Side-chain replacements in a minibinder against cfp10A

The target was the 9.5 kDa culture filtrate antigen cfp10A, from Methanomicrobiales.

Target sequence: MAAVLGANGGGAITVKVRAFAMLRDIIPAERNAAIPRGSTIGDLLAHLSARCPGLGDALFTPTGEIRAYVNILKNGRNIHFSGGLETPLEDGDIVAFFPPAGGG

Starting sequence of the 87-residue minibinder: SPEENRKAFLEILELLKHQIEAIQAGKLNAKGALEIMDSALSVLLEFKPAYAKEKNEIKSRIHSILENGITPQKIKDLLKFVEELMQ

In silico complex, binder last:
């Protein structure tokens, strides 16, 4: 799957990703992600899921929706209040992922 | 602006309320959820300094619950505190 569009001649942005709780076992606590300019949070999650086994299952339902009680913050604001998966990203954005705490 | 700061703080409180209610309903593990809420508040303090006193008070209450034992009454008290801040 060609999730990265590097062939578009330097049209990439860099987003810093911070992972918390059990997500640290799936991706490093902090890492940079290079994704096409114009990407959304949804695009970032697809990019990370393709590279980090188990991340997709941790964040998404089988139908591709974000699991209940997952929290994703862009520059300190929960994306629930800014467009969810369609929230746009810009170069230098910091995105923090918080998984649900397991329960019965 | 003060209005934007208040709106942003209410958004945080709504999310905390939702998480606490999920603990009460048995949908989230209490210890794990409280630890995640504490971490999220730390991130919010890095980016959104408005209402820092209130955010730190929530964190202090979470730490007390984690240190002194999680009980349904303590979770109920935390929810009430969050709801009072929303008023």
């Amino acid at each position: 799957m060609a999730a990265v569009l590097g062939a578009n001649g330097g049209g990439a942005i860099t987003v810093k990703v911070r992972a918390f709780a059990m997500l640290r076992d799936i991706i490093p606590a902090e890492r940079n992600a290079a994704i096409p300019r114009g990407s959304t949070i949804g695009d970032l999650l697809a990019h990370l899921s393709a590279r980090c086994p188990g991340l997709g299952d941790a964040l998404f339902t089988p139908t591709g929706e974000i699991r209940a009680y997952v929290n994703i913050l862009k520059n300190g604001r929960n994306i629930h209040f800014s467009g969810g998966l369609e929230t746009p990203l810009e170069d230098g954005d910091i995105v923090a992922f918080f998984p649900p705490a397991g329960g019965g | 602006s003060p209005e934007e700061n208040r709106k942003a703080f209410l958004e945080i409180l709504e999310l905390l309320k939702h998480q606490i209610e999920a603990i009460q309903a048995g949908k989230l593990n209490a210890k794990g959820a409280l630890e995640i809420m504490d971490s999220a508040l730390s991130v919010l303090l890095e980016f959104k300094p408005a209402y820092a006193k209130e955010k730190n008070e929530i964190k202090s209450r979470i730490h007390s619950i984690l240190e002194n034992g999680i009980t349904p009454q303590k979770i109920k008290d935390l929810l009430k505190f969050v709801e009072e801040l929303m008023q």

Every structure and binding outcome here was predicted by a computer model, and none was measured.

The first step changed Ala40, in the binder's second helix, to Tyr. The alanine had rested on the target's Phe98. By the model, the variant was far more likely to bind, and it became the parent sequence, the basis for further replacements. The tyrosine kept that contact, reached the target's Asn71 and Leu73, and hydrogen-bonded to its Asn78, probably filling space that a methyl group had left empty.

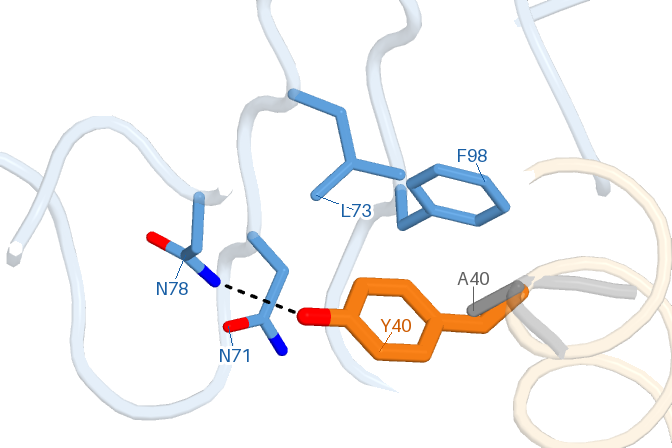
Binder Ala40 to Tyr, with the old side chain in gray, the new in orange, and target Asn71, Leu73, Asn78 and Phe98 in blue. Dashes in these pictures mark polar contacts in a single prediction; the text counts only contacts that most of the models share.

One turn away, binder Ile36, which lay against target Ala21, Phe98, Pro99 and Ala101, became Val. This was predicted to be tolerated, and the parent sequence stayed as it was. Valine held all those partners except Ala21, suggesting that this contact was dispensable.

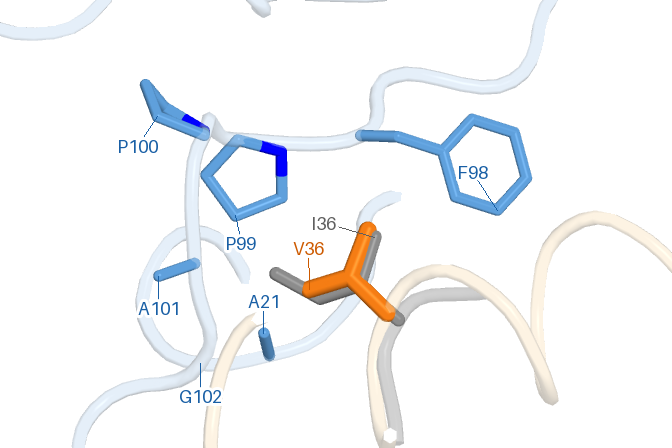
Binder Ile36 to Val, beside target Ala21, Phe98, Pro99 and Ala101.

Next came Asn29 to Tyr, in the loop between the binder's first two helices, where asparagine had only grazed target Ala101 and Gly102. The model made this variant less likely to bind. The ring settled on target Gly102, but binder Leu28 lost target Pro100, so the added bulk may have displaced the loop.

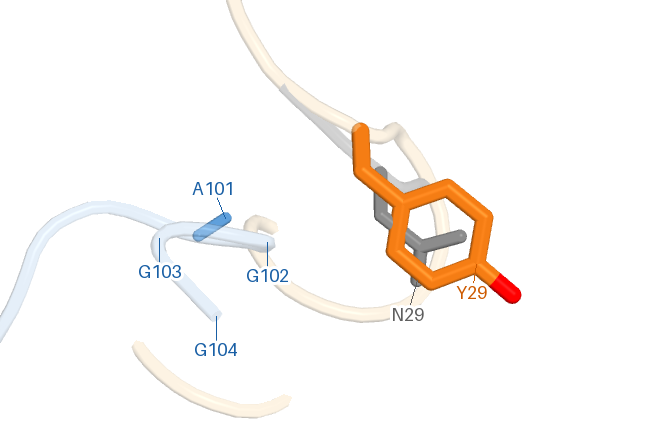
Binder Asn29 to Tyr, near target Ala101 through Gly104.

The fourth step combined Gln19 to Met, Ile36 to Leu and Ser39 to Val. On the target, the first-helix glutamine had brushed Tyr69 and Asn71, the isoleucine had covered Ala21, Phe98, Pro99 and Ala101, and the serine had met Phe20. The set was predicted to be severely damaging. Leucine retained only target Ala101, and among other losses binder Tyr40 gave up its hydrogen bond. Poorer packing was a plausible cause, though the blame could not be divided.

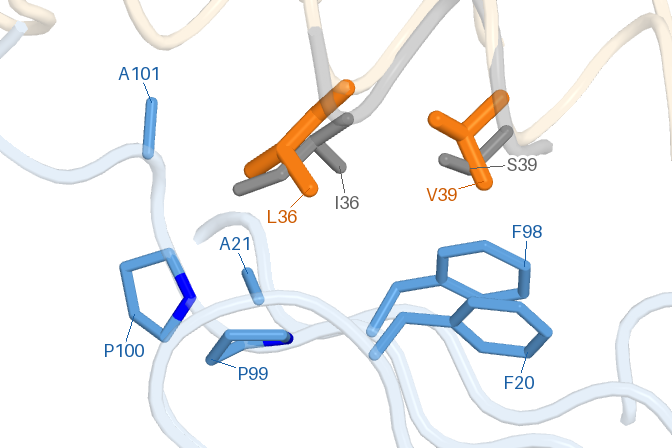
Binder Ile36 to Leu and Ser39 to Val, with target Phe20, Ala21, Phe98 and Ala101.

Binder Gln19, with its light touch on target Tyr69 and Asn71, was then changed alone to Ile. Binding became far less likely, by the model. Isoleucine still skimmed target Asn71, and the small change in contacts did not explain so large an effect.

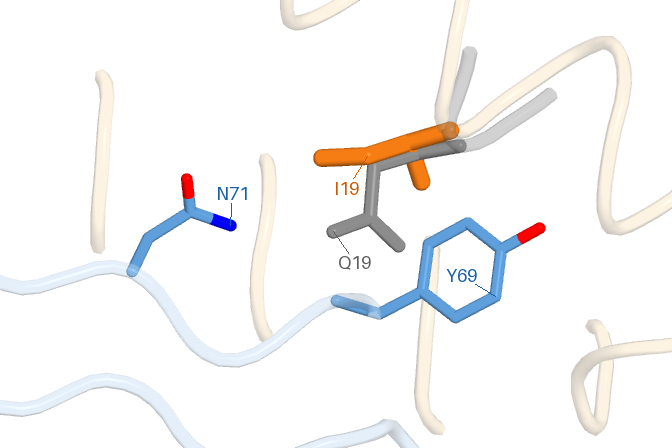
Binder Gln19 to Ile, near target Tyr69 and Asn71.

In the binder's second helix, Glu46 to Asp altered a residue that formed a salt bridge with target Arg18. The replacement was predicted to be damaging. Aspartate hardly reached the arginine, and binder Leu28 lost target Pro100. The charge was the same, but the side chain was apparently one carbon too short to deliver it.

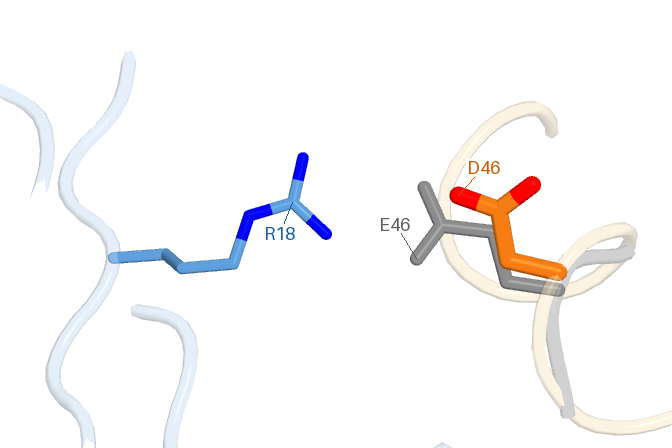
Binder Glu46 to Asp, opposite target Arg18.

The seventh step joined Leu28 to Trp, Asn29 to Gln and Phe47 to Leu. The loop leucine had sat on target Tyr69, Pro100 and Ala101, the asparagine near Ala101 and Gly102, and the second-helix phenylalanine on Asn75, Gly76 and Ile94. This variant was far less likely to bind, by the model. It could not be placed reliably on the target, which left no contacts to interpret.

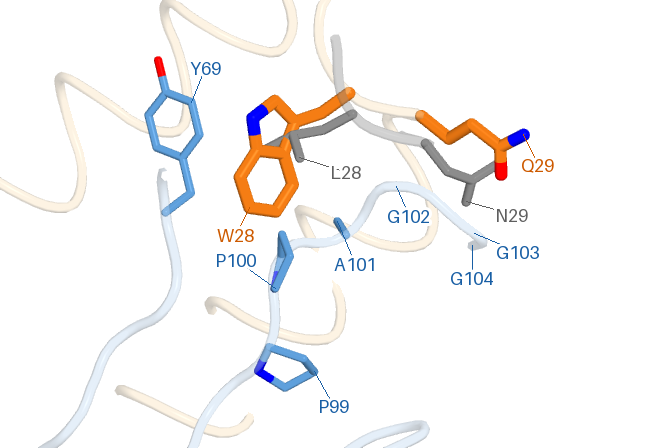
Binder Leu28 to Trp and Asn29 to Gln, with target Tyr69 and Pro99 through Gly104.

Binder Tyr40 to Phe followed. The tyrosine had packed against target Asn71, Leu73 and Phe98 while hydrogen-bonding to Asn78. The prediction was of heavy damage. Phenylalanine preserved the packing and lacked only the hydrogen bond, which implied that, in this parent sequence, a polar partner for target Asn78 mattered greatly.

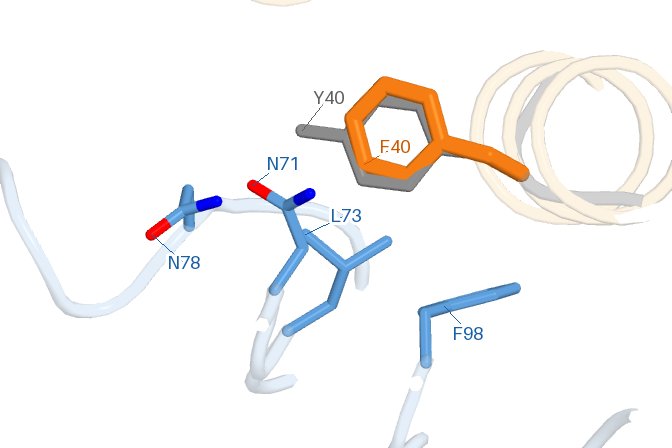
Binder Tyr40 to Phe, among target Asn71, Leu73, Asn78 and Phe98.

The ninth step brought Leu28 to Val, with Gly32 to Tyr and Leu44 to Gln in the second helix. Leu28 had touched target Tyr69, Pro100 and Ala101, Gly32 had just approached target Ala101, and Leu44 had leaned on target Gly76. Together they were predicted to be strongly damaging. The new tyrosine met Ala101 and the glutamine bonded to the Gly76 backbone, but valine missed Pro100 and binder Tyr40 lost its bond to target Asn78. Those losses may have outweighed the gains.

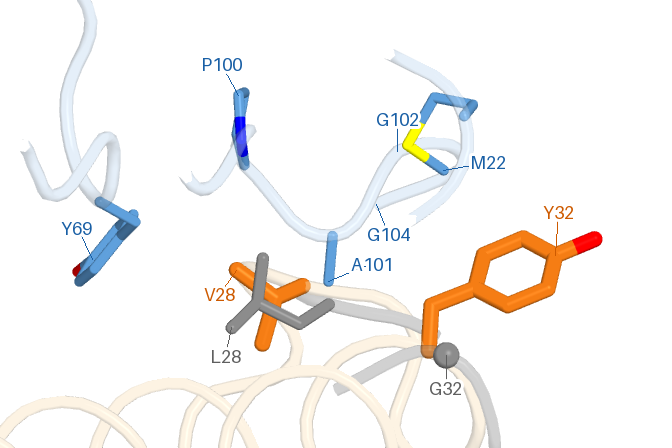
Binder Leu28 to Val and Gly32 to Tyr, with target Tyr69, Pro100 and Ala101.

Then binder Phe47, whose ring covered target Asn75, Gly76 and Ile94, became Ser. The model rated binding much less likely. Serine lost Ile94 and scarcely met the other two, so the broad nonpolar surface of the ring was probably what counted.

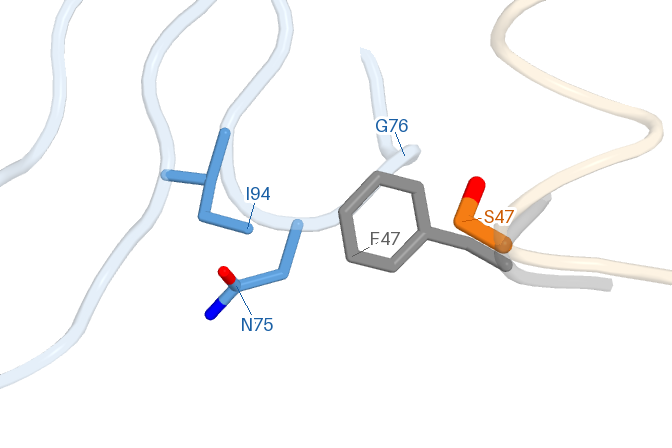
Binder Phe47 to Ser, beside target Asn75, Gly76 and Ile94.

In the binder's first helix, Leu15 to Thr changed a residue that pressed on target Asn78 and Phe81. This was predicted to be advantageous, and Thr15 joined Tyr40 in the parent sequence. Threonine made only glancing contact with target Asn71, Asn78 and Phe81, while binder Leu44 regained a contact with target Leu73. A smaller, polar side chain may have suited the two asparagines and eased crowding.

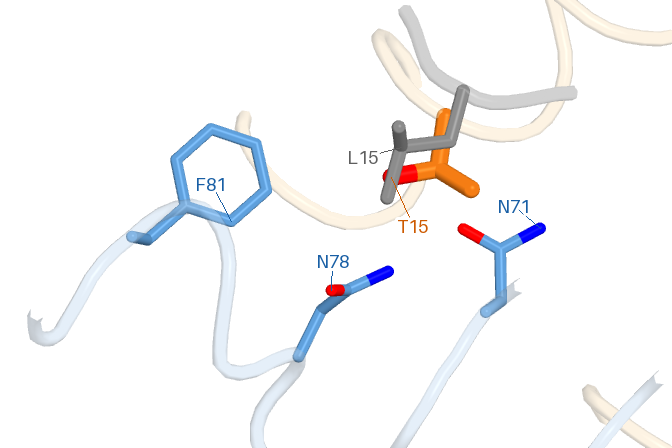
Binder Leu15 to Thr, near target Asn71, Asn78 and Phe81.

The twelfth step combined Tyr40 to Leu, Leu44 to His and Lys48 to His. The tyrosine had engaged target Asn71, Leu73, Asn78 and Phe98, and the leucine target Leu73 and Gly76. The lysine, in the loop after the second helix, had no lasting partner. By the model, this variant was more likely to bind, and all three replacements entered the parent sequence.

Leu40 kept the tyrosine's packing, while binder Thr15 took over the hydrogen bond to target Asn78. His44 bonded to the backbone of target Gly76, and His48 to that of target Asn75 while lying against Gly76 and Arg77. Binder Ala8 and Ser39 also gained packing, although Gln19 lost a backbone bond to target Tyr69. The handover at Asn78 might explain why the tyrosine could now be spared, but no single replacement could be credited.

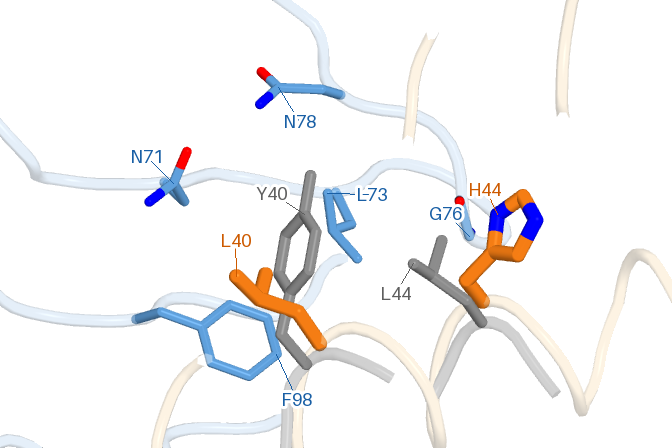
Binder Tyr40 to Leu and Leu44 to His, with target Asn71, Leu73, Gly76, Asn78 and Phe98.

Binder Leu40, nestled against target Asn71, Leu73 and Phe98, was next changed to Met. The modelled likelihood of binding hardly moved, and leucine stayed. Methionine touched the same residues, as one might expect of a flexible nonpolar chain of similar size.

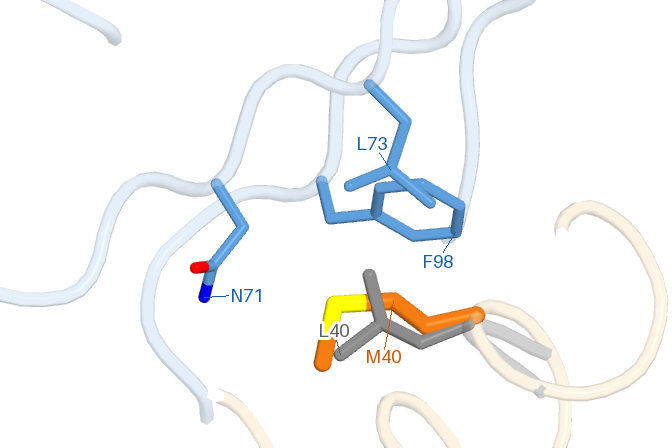
Binder Leu40 to Met, among target Asn71, Leu73 and Phe98.

The fourteenth step made Lys27 to Trp, His44 to Thr and His48 to Tyr. The loop lysine had rested on target Tyr69, and the histidines had held the target loop from Asn75 to Arg77. The set was predicted to be tolerated and was not carried forward. Tryptophan kept Tyr69, threonine kept the Gly76 backbone bond, and tyrosine bonded to Arg77 in place of Asn75. Comparable interactions seemed to have stood in for the old ones.

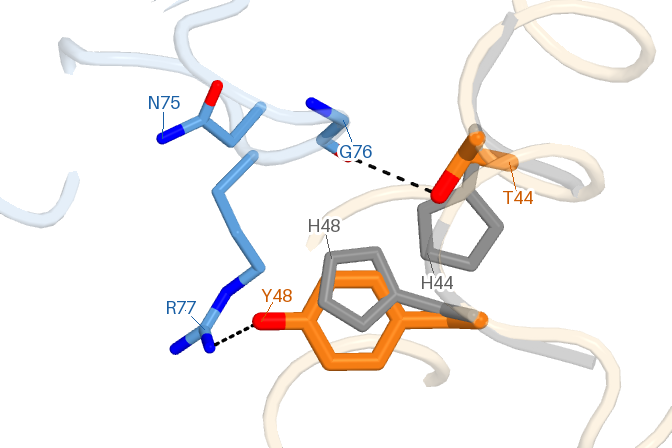
Binder His48 to Tyr and His44 to Thr, along target Asn75, Gly76 and Arg77.

Binder Gly32, in faint contact with target Ala101, then became Leu. By the model, binding was about as likely as before, so the parent sequence stood. Leucine packed against Ala101 while binder Leu28 let go of target Pro100, perhaps an even trade.

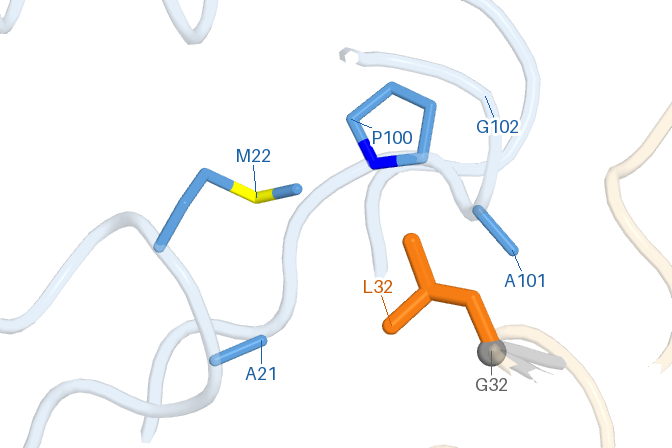
Binder Gly32 to Leu, near target Pro100, Ala101 and Gly102.

The sixteenth step grouped Ser39 to Val, Leu40 to Tyr and His44 to Glu. On the target, serine had touched Phe20 and Phe98, leucine Asn71, Leu73 and Phe98, and histidine the Gly76 backbone. The combination was predicted to be damaging. Valine kept the serine's partners, but glutamate lost the backbone bond, and binder Val43 lost target Leu73. Tyr40 bonded to target Asn78 as binder Thr15 ceased to, so the two appeared to be alternative partners whose benefits did not add.

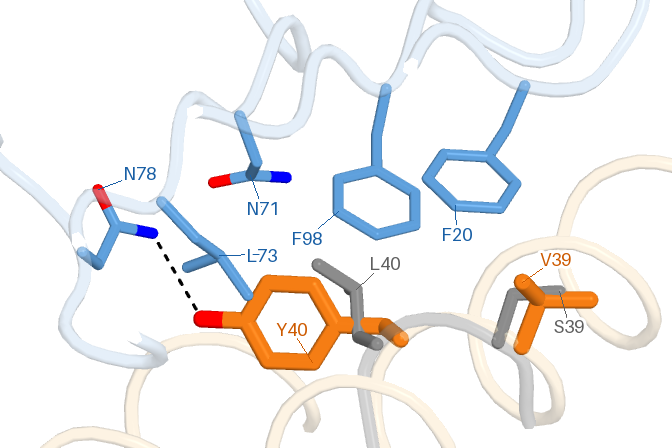
Binder Leu40 to Tyr and Ser39 to Val, with target Phe20, Leu73, Asn78 and Phe98.

Ala8 to Leu, Ile36 to Pro and Val43 to Ile came next. The first-helix alanine had touched target Arg77, the isoleucine target Phe98, Pro99 and Ala101, and the valine target Phe20, Leu73 and Phe98. The model found this variant less likely to bind. Leu8 kept its partner, Ile43 exchanged target Phe98 for Arg18, and Pro36 retained only a trace of contact with Phe98. Proline also tends to disturb helices, making it a reasonable suspect, though it was not tested alone.

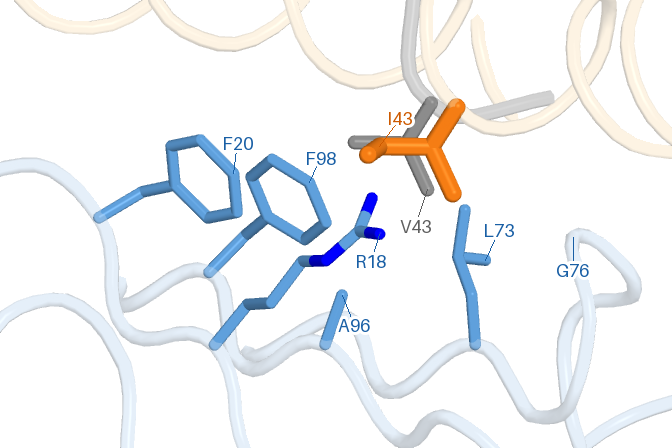
Binder Val43 to Ile, with target Arg18, Phe20, Leu73 and Phe98.

The eighteenth step took binder Gly32, still at the fringe of target Ala101, to Glu. It was predicted to be tolerated, and glycine was retained. Glutamate lay against Ala101 and bonded to the backbone of target Gly102, but binder Leu28 again lost target Pro100, possibly cancelling the gain.

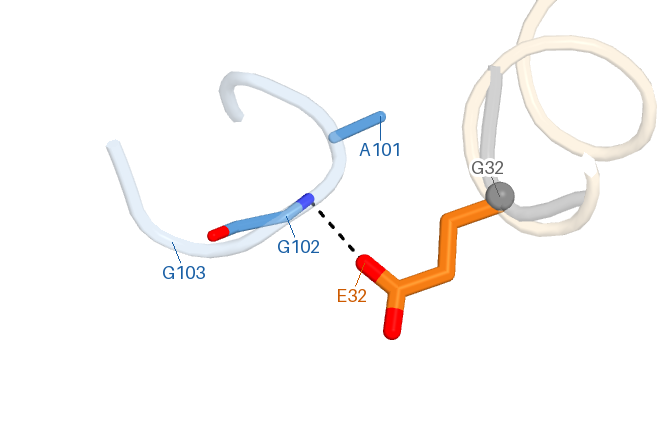
Binder Gly32 to Glu, beside target Ala101, Gly102 and Gly103.

Another step combined Ala8 to Val, Glu14 to Met and Lys27 to Glu, at binder positions that touched target Arg77, Phe81 and Tyr69, respectively. Predicted binding was essentially unchanged, and the parent sequence was kept. Each new side chain held the same partner, and Glu27 added a hydrogen bond to target Tyr69. These positions seemed to accept varied chemistry.

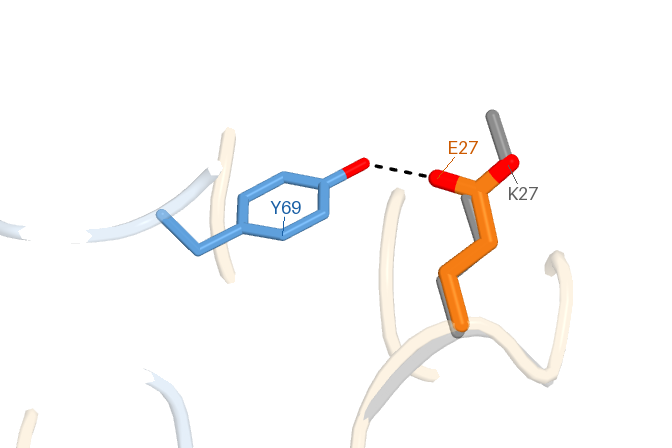
Binder Lys27 to Glu, beside target Tyr69.

The best design overall was therefore that of the twelfth step, which by the model was far more likely to bind than the start and had a confidently predicted interface. Its net replacements were Leu15 to Thr, Ala40 to Leu, Leu44 to His and Lys48 to His.

Final sequence: SPEENRKAFLEILETLKHQIEAIQAGKLNAKGALEIMDSLLSVHLEFHPAYAKEKNEIKSRIHSILENGITPQKIKDLLKFVEELMQ

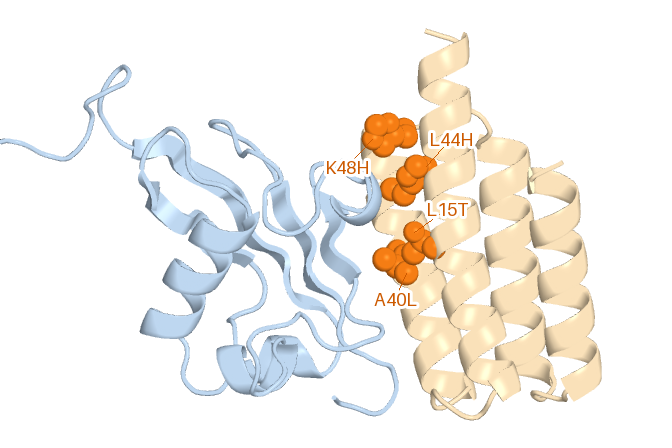
The whole final complex, with the target in pale blue, the binder in pale orange and the side chains that differ from the start as orange spheres.

So what did this target want from a binder? The predictions favored a second helix that laid nonpolar side chains across the target's Phe20, Leu73, Ile94 and Phe98: Ile or Val at binder position 36, Val at 43 and Phe at 47. Position 40 went together with a hydrogen bond to target Asn78, supplied either by Tyr40 itself or by Thr15 when Leu did the packing, with Met an acceptable substitute for that Leu. Around this core, they favored hydrogen-bonding side chains at 44 and 48 for the target's Asn75 to Arg77 loop, the full reach of Glu46 toward target Arg18, and Leu28 against target Tyr69. Binder positions 8, 14, 27 and 32 allowed some variety. The predictions argued against shortening Glu46, stripping Phe47 down to Ser, placing Ile at 19 or Tyr at 29, leaving target Asn78 without a partner and, less certainly, putting Leu or Pro at 36.